# Side-chain variants of a nanobody against a YceI-like protein

Target, a lipid/polyisoprenoid-binding YceI-like domain-containing protein from Gammaproteobacteria: MRKTQLFSALALAGGLALSNSAFAEVKEYKVDPTHSFVMFSISHLGFSFVEGRFNELSGEFTYDSDNPANSDITMRVNTASIDSNHAERDRHLRASDYLHVSRHPEATFTTTRFEPNGDDGILHGDLTLYGTTQPIEVDVKFVGAGEDPWGGYRRGYVGTTTITLSDFGMNFQLGPDAETTDLRFVIEGIRQ

Starting binder, a 123-residue nanobody (VHH): QVQLVESGGALVQPGGSLRLSCAASGFTLSGYTVRWYRQAPGKEREWVAGIRKRNGSTSYEDSVKGRFTISRDDARNTVYLQMNSLKPEDTAVYYCAASRGVTLRNEDWEDYWGQGTQVTVSS

Predicted complex (target, then binder):
Amino acid sequence: MRKTQLFSALALAGGLALSNSAFAEVKEYKVDPTHSFVMFSISHLGFSFVEGRFNELSGEFTYDSDNPANSDITMRVNTASIDSNHAERDRHLRASDYLHVSRHPEATFTTTRFEPNGDDGILHGDLTLYGTTQPIEVDVKFVGAGEDPWGGYRRGYVGTTTITLSDFGMNFQLGPDAETTDLRFVIEGIRQ
Amino acid sequence: QVQLVESGGALVQPGGSLRLSCAASGFTLSGYTVRWYRQAPGKEREWVAGIRKRNGSTSYEDSVKGRFTISRDDARNTVYLQMNSLKPEDTAVYYCAASRGVTLRNEDWEDYWGQGTQVTVSS
């Protein structure tokens, strides 16, 4: 007589597929601070460049191999860790006339959108620096990924961008050609 | 002004269910990864579950997998932990925490912590 009870092989298949696929493809990484670098280069009077870095950093990123546009990174930097290879300059850079690290102890970057191009891409995100948040674009190049000698798995990238210091309210009088700073990121993550 | 507030903790019998809430005020929770932790008396705080910002992926500690479900309701600025098939071992103070981070488990990166809500599973 009736039949009725015909529901849905479809619902079962859908549920299982979604559950398994979502977790299997997104991998989480913690940035290895001993193999990662946040660097800057700014003109010295138009004659050369001051090359510096921030020694204390941390970060996390995800890599979605099935949909790379879902990949995401958050980075944190202790501004007091600035290192320009000159102790007296670093003291001035930390002071209230420059970075004022007691007021602005952390710089951060958080992804807003990633545009993949093969293994590389354009990373859009919000940079918070000197208490001001601005959208920036970072050119990202994939370096490599694989098993390490210690039983872990690593993945590395290089990012580059240029920022205008006055966009962050950093109106320091640093001389000719010092209105912009080139930023370079070497990010190596350990898969969790 | 900025805070996370947990609620829904109660005394319940083994096999029972509870739903915990983690409500944010003073900031928008949808841009944050939210994690639940618990701490039993005399023990270290342990991670229980997380829900990622942006894509809503979830993960669970092995001992709660299949029993607990984390979810988010961005319209209410709230994250939930549905706890089913509760056991005496689930007795703890439950905390929610939130960060801009992207991993589902990272206690060291939390930007905000709630004050906790007590869950007691006892016959």

The site lies mainly on β-strands of the target. It presents the acidic Glu28, Glu60 and Asp72, the basic Lys30 and Arg76, and several threonines. In the starting binder, CDR3 runs across target Glu60, while CDR2 directs arginines toward target Glu28 and Asp72. Residues are numbered sequentially along each chain, without an antibody numbering scheme.

All structures and outcomes described here are computed, and none has been measured. Each trial makes its swaps on the working design, the best variant up to that point.

## CDR3 and binder position 52, from target Glu28 to Arg76

Trial 1 combines T103H with D111Y and is computed to be strongly unfavorable. In the working design, binder Thr103 rests against target Glu28 and Glu60 and hydrogen-bonds to the latter through both backbone and side chain. Binder Asp111 forms a salt bridge with target Arg76. The variant cannot be placed reliably on the target, so its contacts are unknown. Histidine may crowd the glutamates, and tyrosine has no charge to offer the arginine, but the two effects cannot be separated.

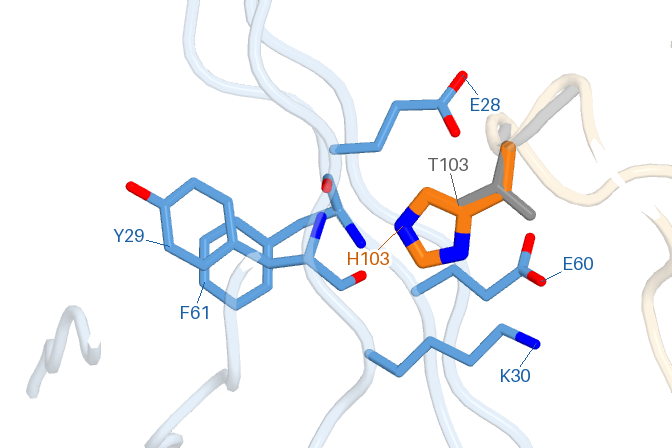
T103H, with the variant laid onto the working design's pose, showing the old side chain in gray, the new one in orange and target residues including Glu28 and Glu60 in blue. These views use one predicted model apiece and draw its polar contacts as dashes; some don't hold up in repeat predictions, and the text doesn't count them.

In trial 2, with L104N and W109I, the modelled interaction gets weaker. Binder position 104 holds target Glu28 through its backbone, and asparagine keeps that hydrogen bond. Binder Trp109 covers target Gly59, Glu60, Thr74 and Arg76, whereas isoleucine finds no lasting partner. Loss of the broad indole ring is the likelier cause, although contacts also shift around CDR2 and binder Val102.

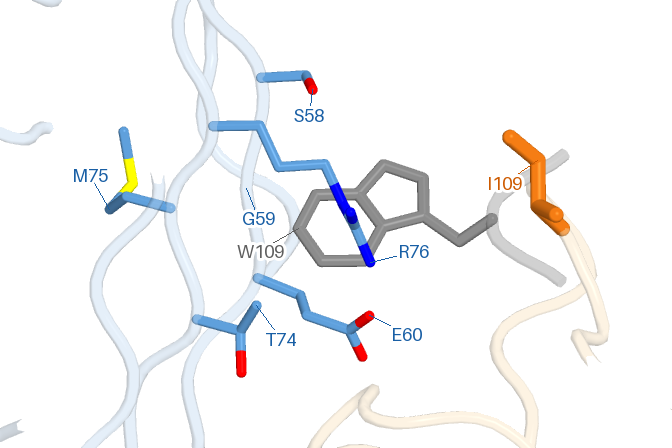
W109I beside target Gly59, Glu60, Thr74 and Arg76.

Trial 3 pairs R52L with W109F, and the modelled interaction gets much weaker. Leucine cannot replace the salt bridge from binder Arg52 to target Glu28, and phenylalanine offers a smaller ring than tryptophan. No dependable pose emerges to show which loss matters more.

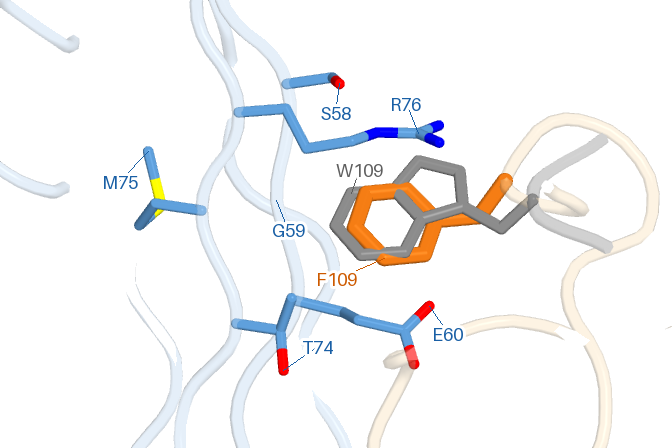
W109F with target Gly59, Glu60, Thr74 and Arg76.

Trial 4 changes the same positions with R52Y and W109D and is also computed to be highly unfavorable. The binding geometry is again uncertain. The charge that pairs with target Glu28 is gone, and aspartate would put a small acidic group where the indole lies against target Glu60, possibly repelling it. The starting sequence remains the working design.

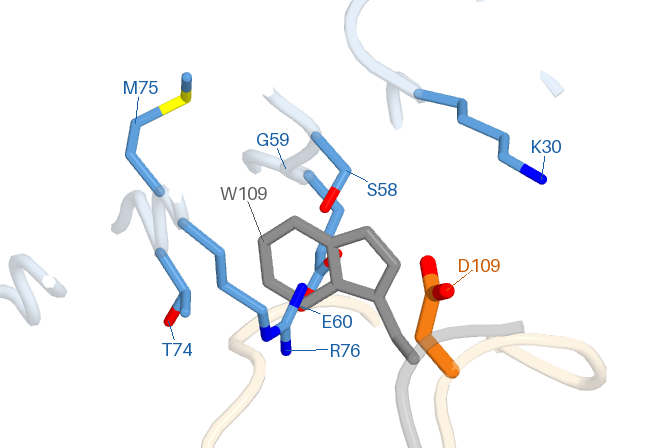
W109D among target Lys30, Glu60, Thr74 and Arg76.

## The middle of CDR3 along target Glu60

Trial 5 introduces V102P and W109Y, a pair computed to be favorable. Binder Pro102 keeps valine's packing against target Glu60, Phe61, Thr62 and Asp72, but the backbone hydrogen bond to Glu60 disappears. Binder Tyr109 contacts only target Arg76, and binder Thr103 loses its hydrogen bonds to target Glu60. Meanwhile, binder Lys53 gains a salt bridge with target Asp72. Given these losses, the contacts alone do not explain the gain, and proline may help by stiffening the loop in a suitable shape. Both swaps are carried forward.

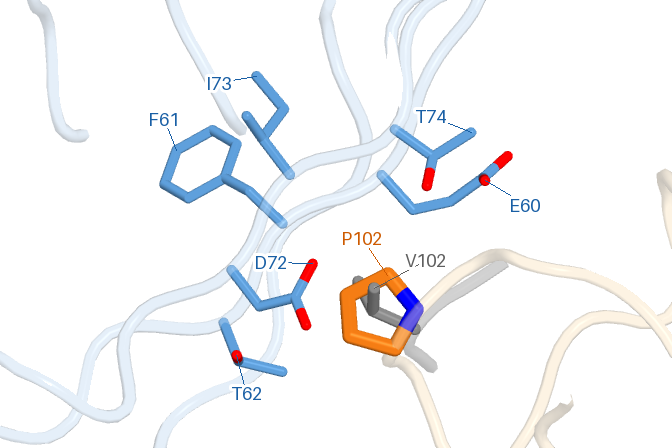
V102P against target Glu60, Phe61, Thr62 and Asp72.

With R100L and T103N in trial 6, the modelled interaction is essentially unchanged. Binder Leu100 retains arginine's backbone hydrogen bond to target Thr74 and its contact with target Thr110, suggesting that the charge is dispensable. Binder Asn103 still sits against target Glu28 and Glu60 and adds hydrogen bonds to Glu60 and the backbone of target Tyr29. Binder Asn106, however, lets go of target Glu60, so gains and losses may cancel. Neither swap is kept.

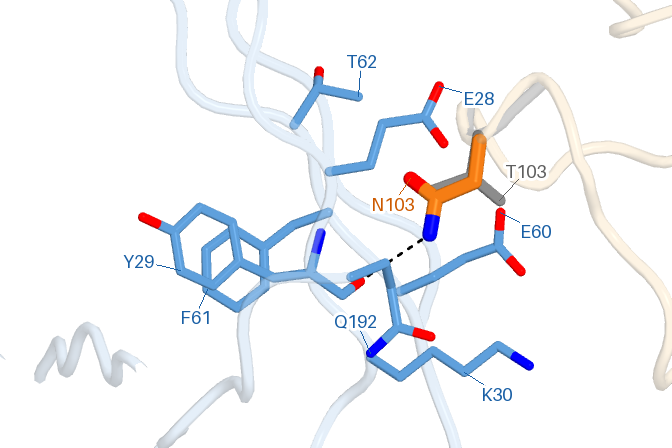
T103N near target Glu28, Tyr29 and Glu60.

Trial 7 makes G31T, K53R, T103S and Y109W together, and the modelled interaction gets stronger. The restored binder Trp109 spreads over target Ser58, Gly59, Glu60, Thr74 and Arg76, well beyond tyrosine's reach. Binder Ser103 exchanges threonine's packing for hydrogen bonds to target Glu60. Binder Arg53 keeps the salt bridge with target Asp72 and also bonds to the backbone of target Thr111, while binder position 31 makes no persistent contact either way. Wider aromatic coverage and added hydrogen bonds plausibly both contribute, though no swap is tested alone. All four enter the working design.

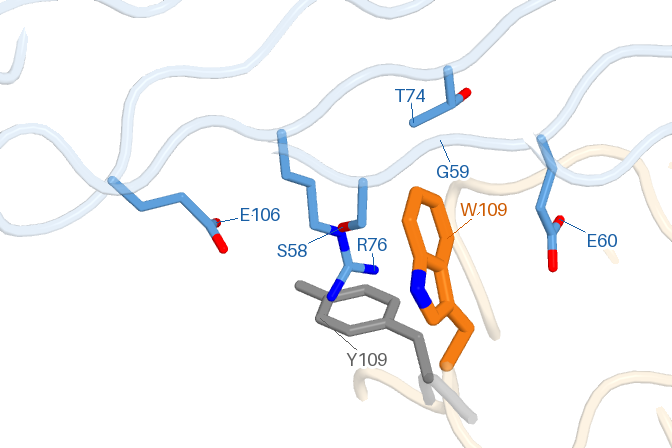
Y109W over target Ser58, Gly59, Glu60, Thr74 and Arg76.

## CDR2 and CDR3 around target Asp72 and Thr74

Trial 8, comprising R54T, N55Y, R100L and S103Y, is computed to be very unfavorable. In the working design, binder Arg54 pairs with target Asp72 and bonds to the backbone of target Thr112, and binder Asn55 only grazes target Asn70. The variant has no trustworthy pose. Threonine lacks arginine's reach and charge, and tyrosine may be too large for the place where binder Ser103 meets target Glu60. R100L is a less likely cause, since it is part of the neutral pair in trial 6.

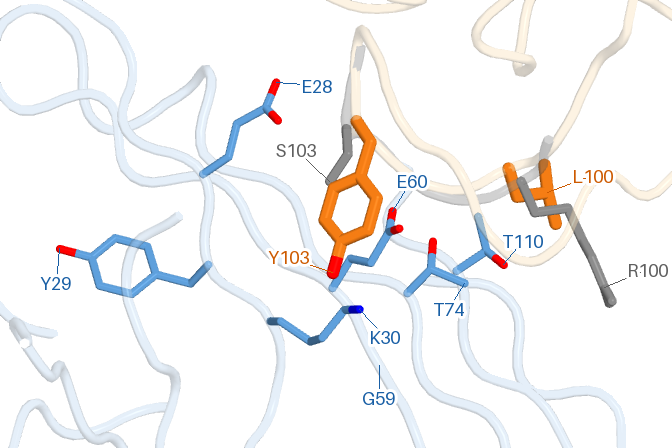
S103Y and R100L laid onto the working design's pose, with target Glu28, Glu60, Thr74 and Thr110.

Under R54N and D111Y in trial 9, the modelled interaction gets far weaker. Each swap removes a charge used in a salt bridge, one to target Asp72 and the other to target Arg76. The variant's placement is unresolved, but losing charged anchors in both loops is a reasonable explanation.

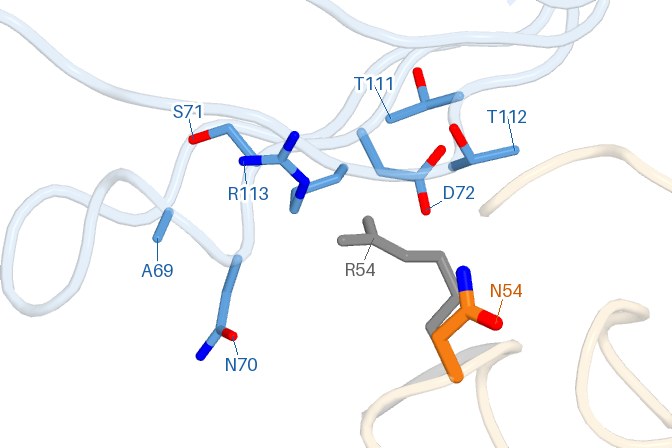
R54N superimposed on the working design's pose, near target Ser71, Asp72, Thr111 and Thr112.

Trial 10 applies R53K, P102V, S103T and L104I and is computed to be markedly unfavorable. Binder Lys53 still pairs with target Asp72, but bonds to target Thr74 in place of the Thr111 backbone. Binder Val102 and Thr103 both hydrogen-bond to target Glu60, and binder Ile104 keeps the backbone bond to target Glu28. So much survives that the contacts do not account for the size of the drop. Three of the swaps undo parts of trials 5 and 7, and lost loop rigidity is one possible factor. The working design stays that of trial 7.

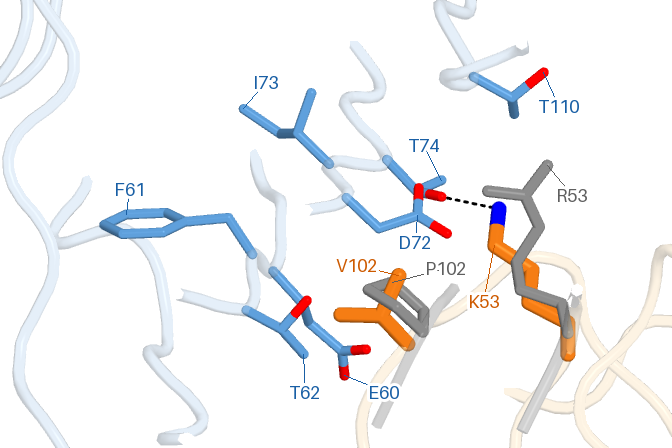
P102V and R53K with target Glu60, Phe61, Thr62, Asp72 and Thr74.

In trial 11, R35K and R100P make the modelled interaction stronger. Binder Arg100 forms a salt bridge with target Glu106 but also lies close to the like-charged target Arg76. Proline gives up that bridge, keeps the backbone bond to target Thr74 and settles against Arg76. Relief of repulsion and a stiffer loop may both help. Binder Arg35 only brushes target Glu60 and lysine makes no regular contact, though a contribution from that swap cannot be excluded. Elsewhere, binder Arg54 adds contacts with target Ser71 and Thr111, and the hydroxyl of binder Ser103 turns from target Glu60 to Glu28. Both swaps are retained.

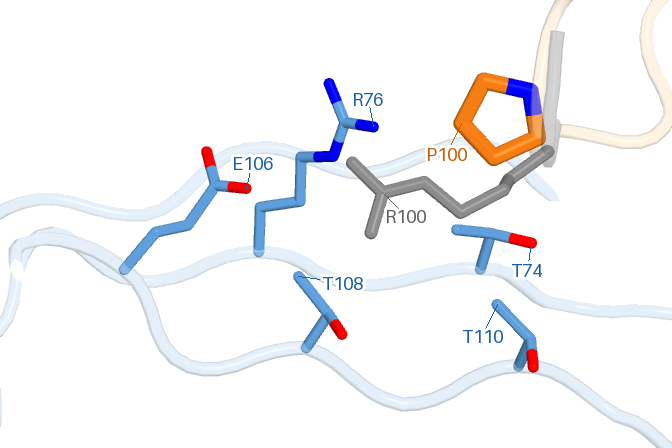
R100P beside target Thr74, Arg76 and Glu106.

## The target's Glu60 strand and Asn70 edge

Trial 12 brings together G101N, P102S, S103N and W109L, and the modelled interaction gets much weaker. Binder Asn101 presses on target Glu60 and Thr74, which glycine hardly reaches, but its neighbors lose ground. Binder Ser102 contacts only target Asp72, and binder Asn103 bonds to the backbone of target Tyr29 in place of serine's bonds to the glutamates. Binder Leu109 touches only target Glu60. Reduced packing at binder positions 102 and 109 probably outweighs the additions, which include CDR2 hydrogen bonds to target Asn70.

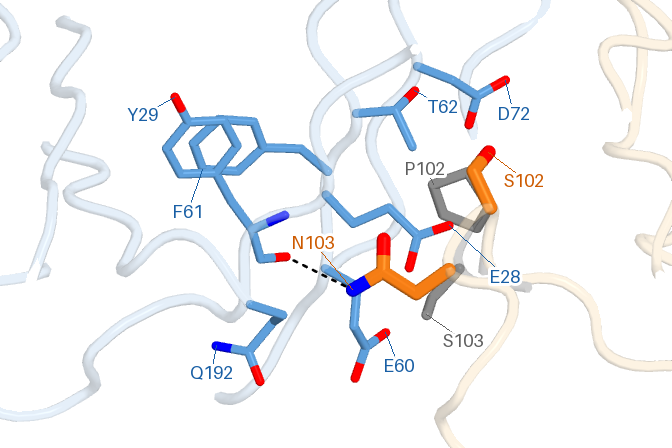
P102S and S103N among target Glu28, Tyr29, Glu60 and Asp72.

The swaps of trial 13, N55R and S103T, are computed to be unfavorable. Binder Arg55 gains packing and a hydrogen bond at target Asn70. Binder Thr103 lies against target Glu28 and Glu60, but its hydroxyl bonds to Glu60 where serine's bonds to Glu28. The contacts give no clear reason for the decline. The added methyl group or the cost of ordering a long arginine could be responsible.

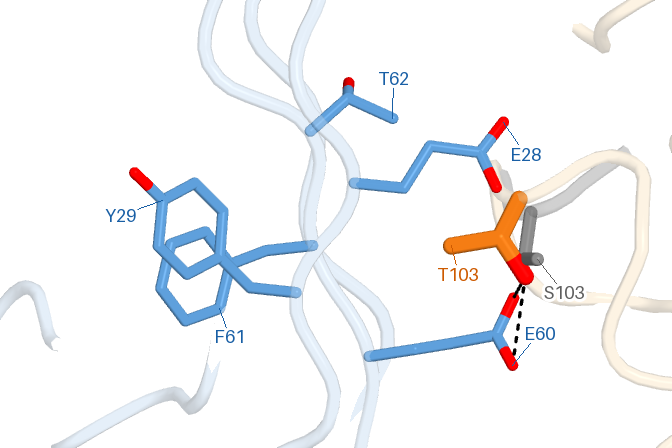
S103T next to target Glu28, Tyr29 and Glu60.

Trial 14 combines R53N, G101K, D108E and W109L and is computed to be strongly unfavorable. No reliable pose is obtained, so any explanation rests on the old contacts. Asparagine removes a charge facing target Asp72, lysine adds bulk near target Glu60 and Thr74, and leucine lacks the indole's flat surface. Glutamate preserves the charge with which binder Asp108 engages target Lys30, though on a longer side chain.

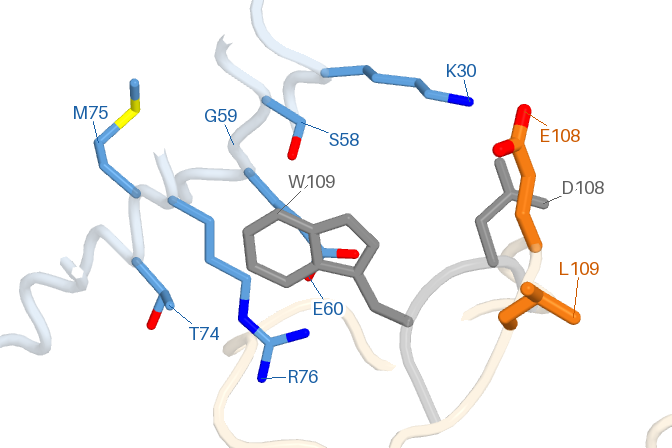
W109L and D108E laid onto the working design's pose, with target Lys30, Glu60, Thr74 and Arg76.

With R54Q and N55E in trial 15, the modelled interaction gets weaker. Binder Arg54 forms a salt bridge with target Asp72 and bonds to the backbones of target Ser71 and Thr112, whereas glutamine only skims this patch. Binder Glu55 has no stable partner and adds negative charge to a loop that faces acidic residues. Poorer charge matching is the likely cause, and neither swap is kept.

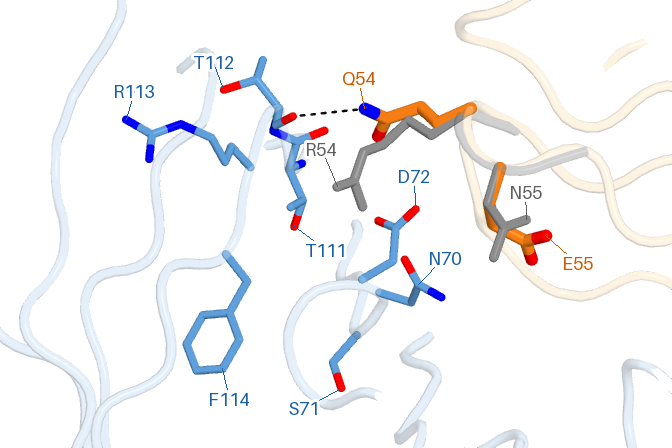
R54Q and N55E near target Asn70, Ser71, Asp72, Thr111 and Thr112.

## The whole interface

The best design overall is that of trial 11: QVQLVESGGALVQPGGSLRLSCAASGFTLSTYTVKWYRQAPGKEREWVAGIRRRNGSTSYEDSVKGRFTISRDDARNTVYLQMNSLKPEDTAVYYCAASPGPSLRNEDWEDYWGQGTQVTVSS

It differs from the start by G31T, R35K, K53R, R100P, V102P and T103S. Its modelled interaction is much stronger than that of the start, and its interface is predicted with confidence.

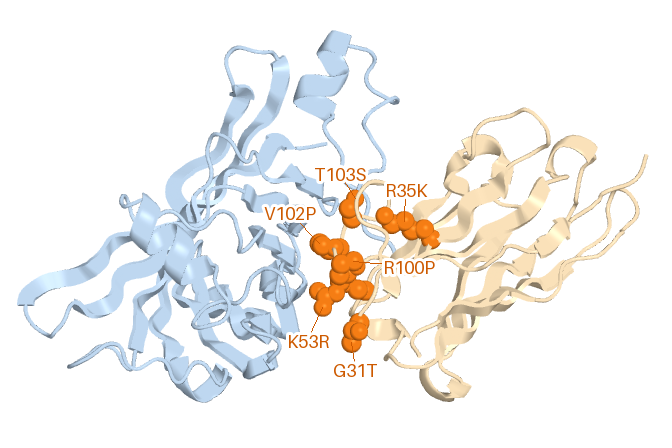
The final complex, with the target in pale blue, the binder in pale orange and the side chains that differ from the start as orange spheres.

The predictions favor a positively charged CDR2, with binder Arg52 facing target Glu28 and binder Arg53 and Arg54 engaging target Asp72 and the nearby backbone. In the binder's CDR3, they favor prolines at 100 and 102, a small hydroxyl side chain at 103, and tryptophan at 109 to cover the target surface around Gly59 and Arg76. Backbone hydrogen bonds from binder positions 100, 103 and 104 hold the loop on the target's strands. Around them, binder Asn106 bonds to target Glu60, and binder Asp108 and Asp111 pair with target Lys30 and Arg76, respectively.

The predictions disfavor variants that remove the binder's CDR2 charges or Asp111, put a ring at 103, enlarge Gly101 or make 109 non-aromatic. Every trial changes several residues, so these preferences are inferred from combinations. Added contacts alone are a poor guide, and the predictions appear to favor a compact, restrained CDR3 with one broad aromatic side chain and complementary charges on either side.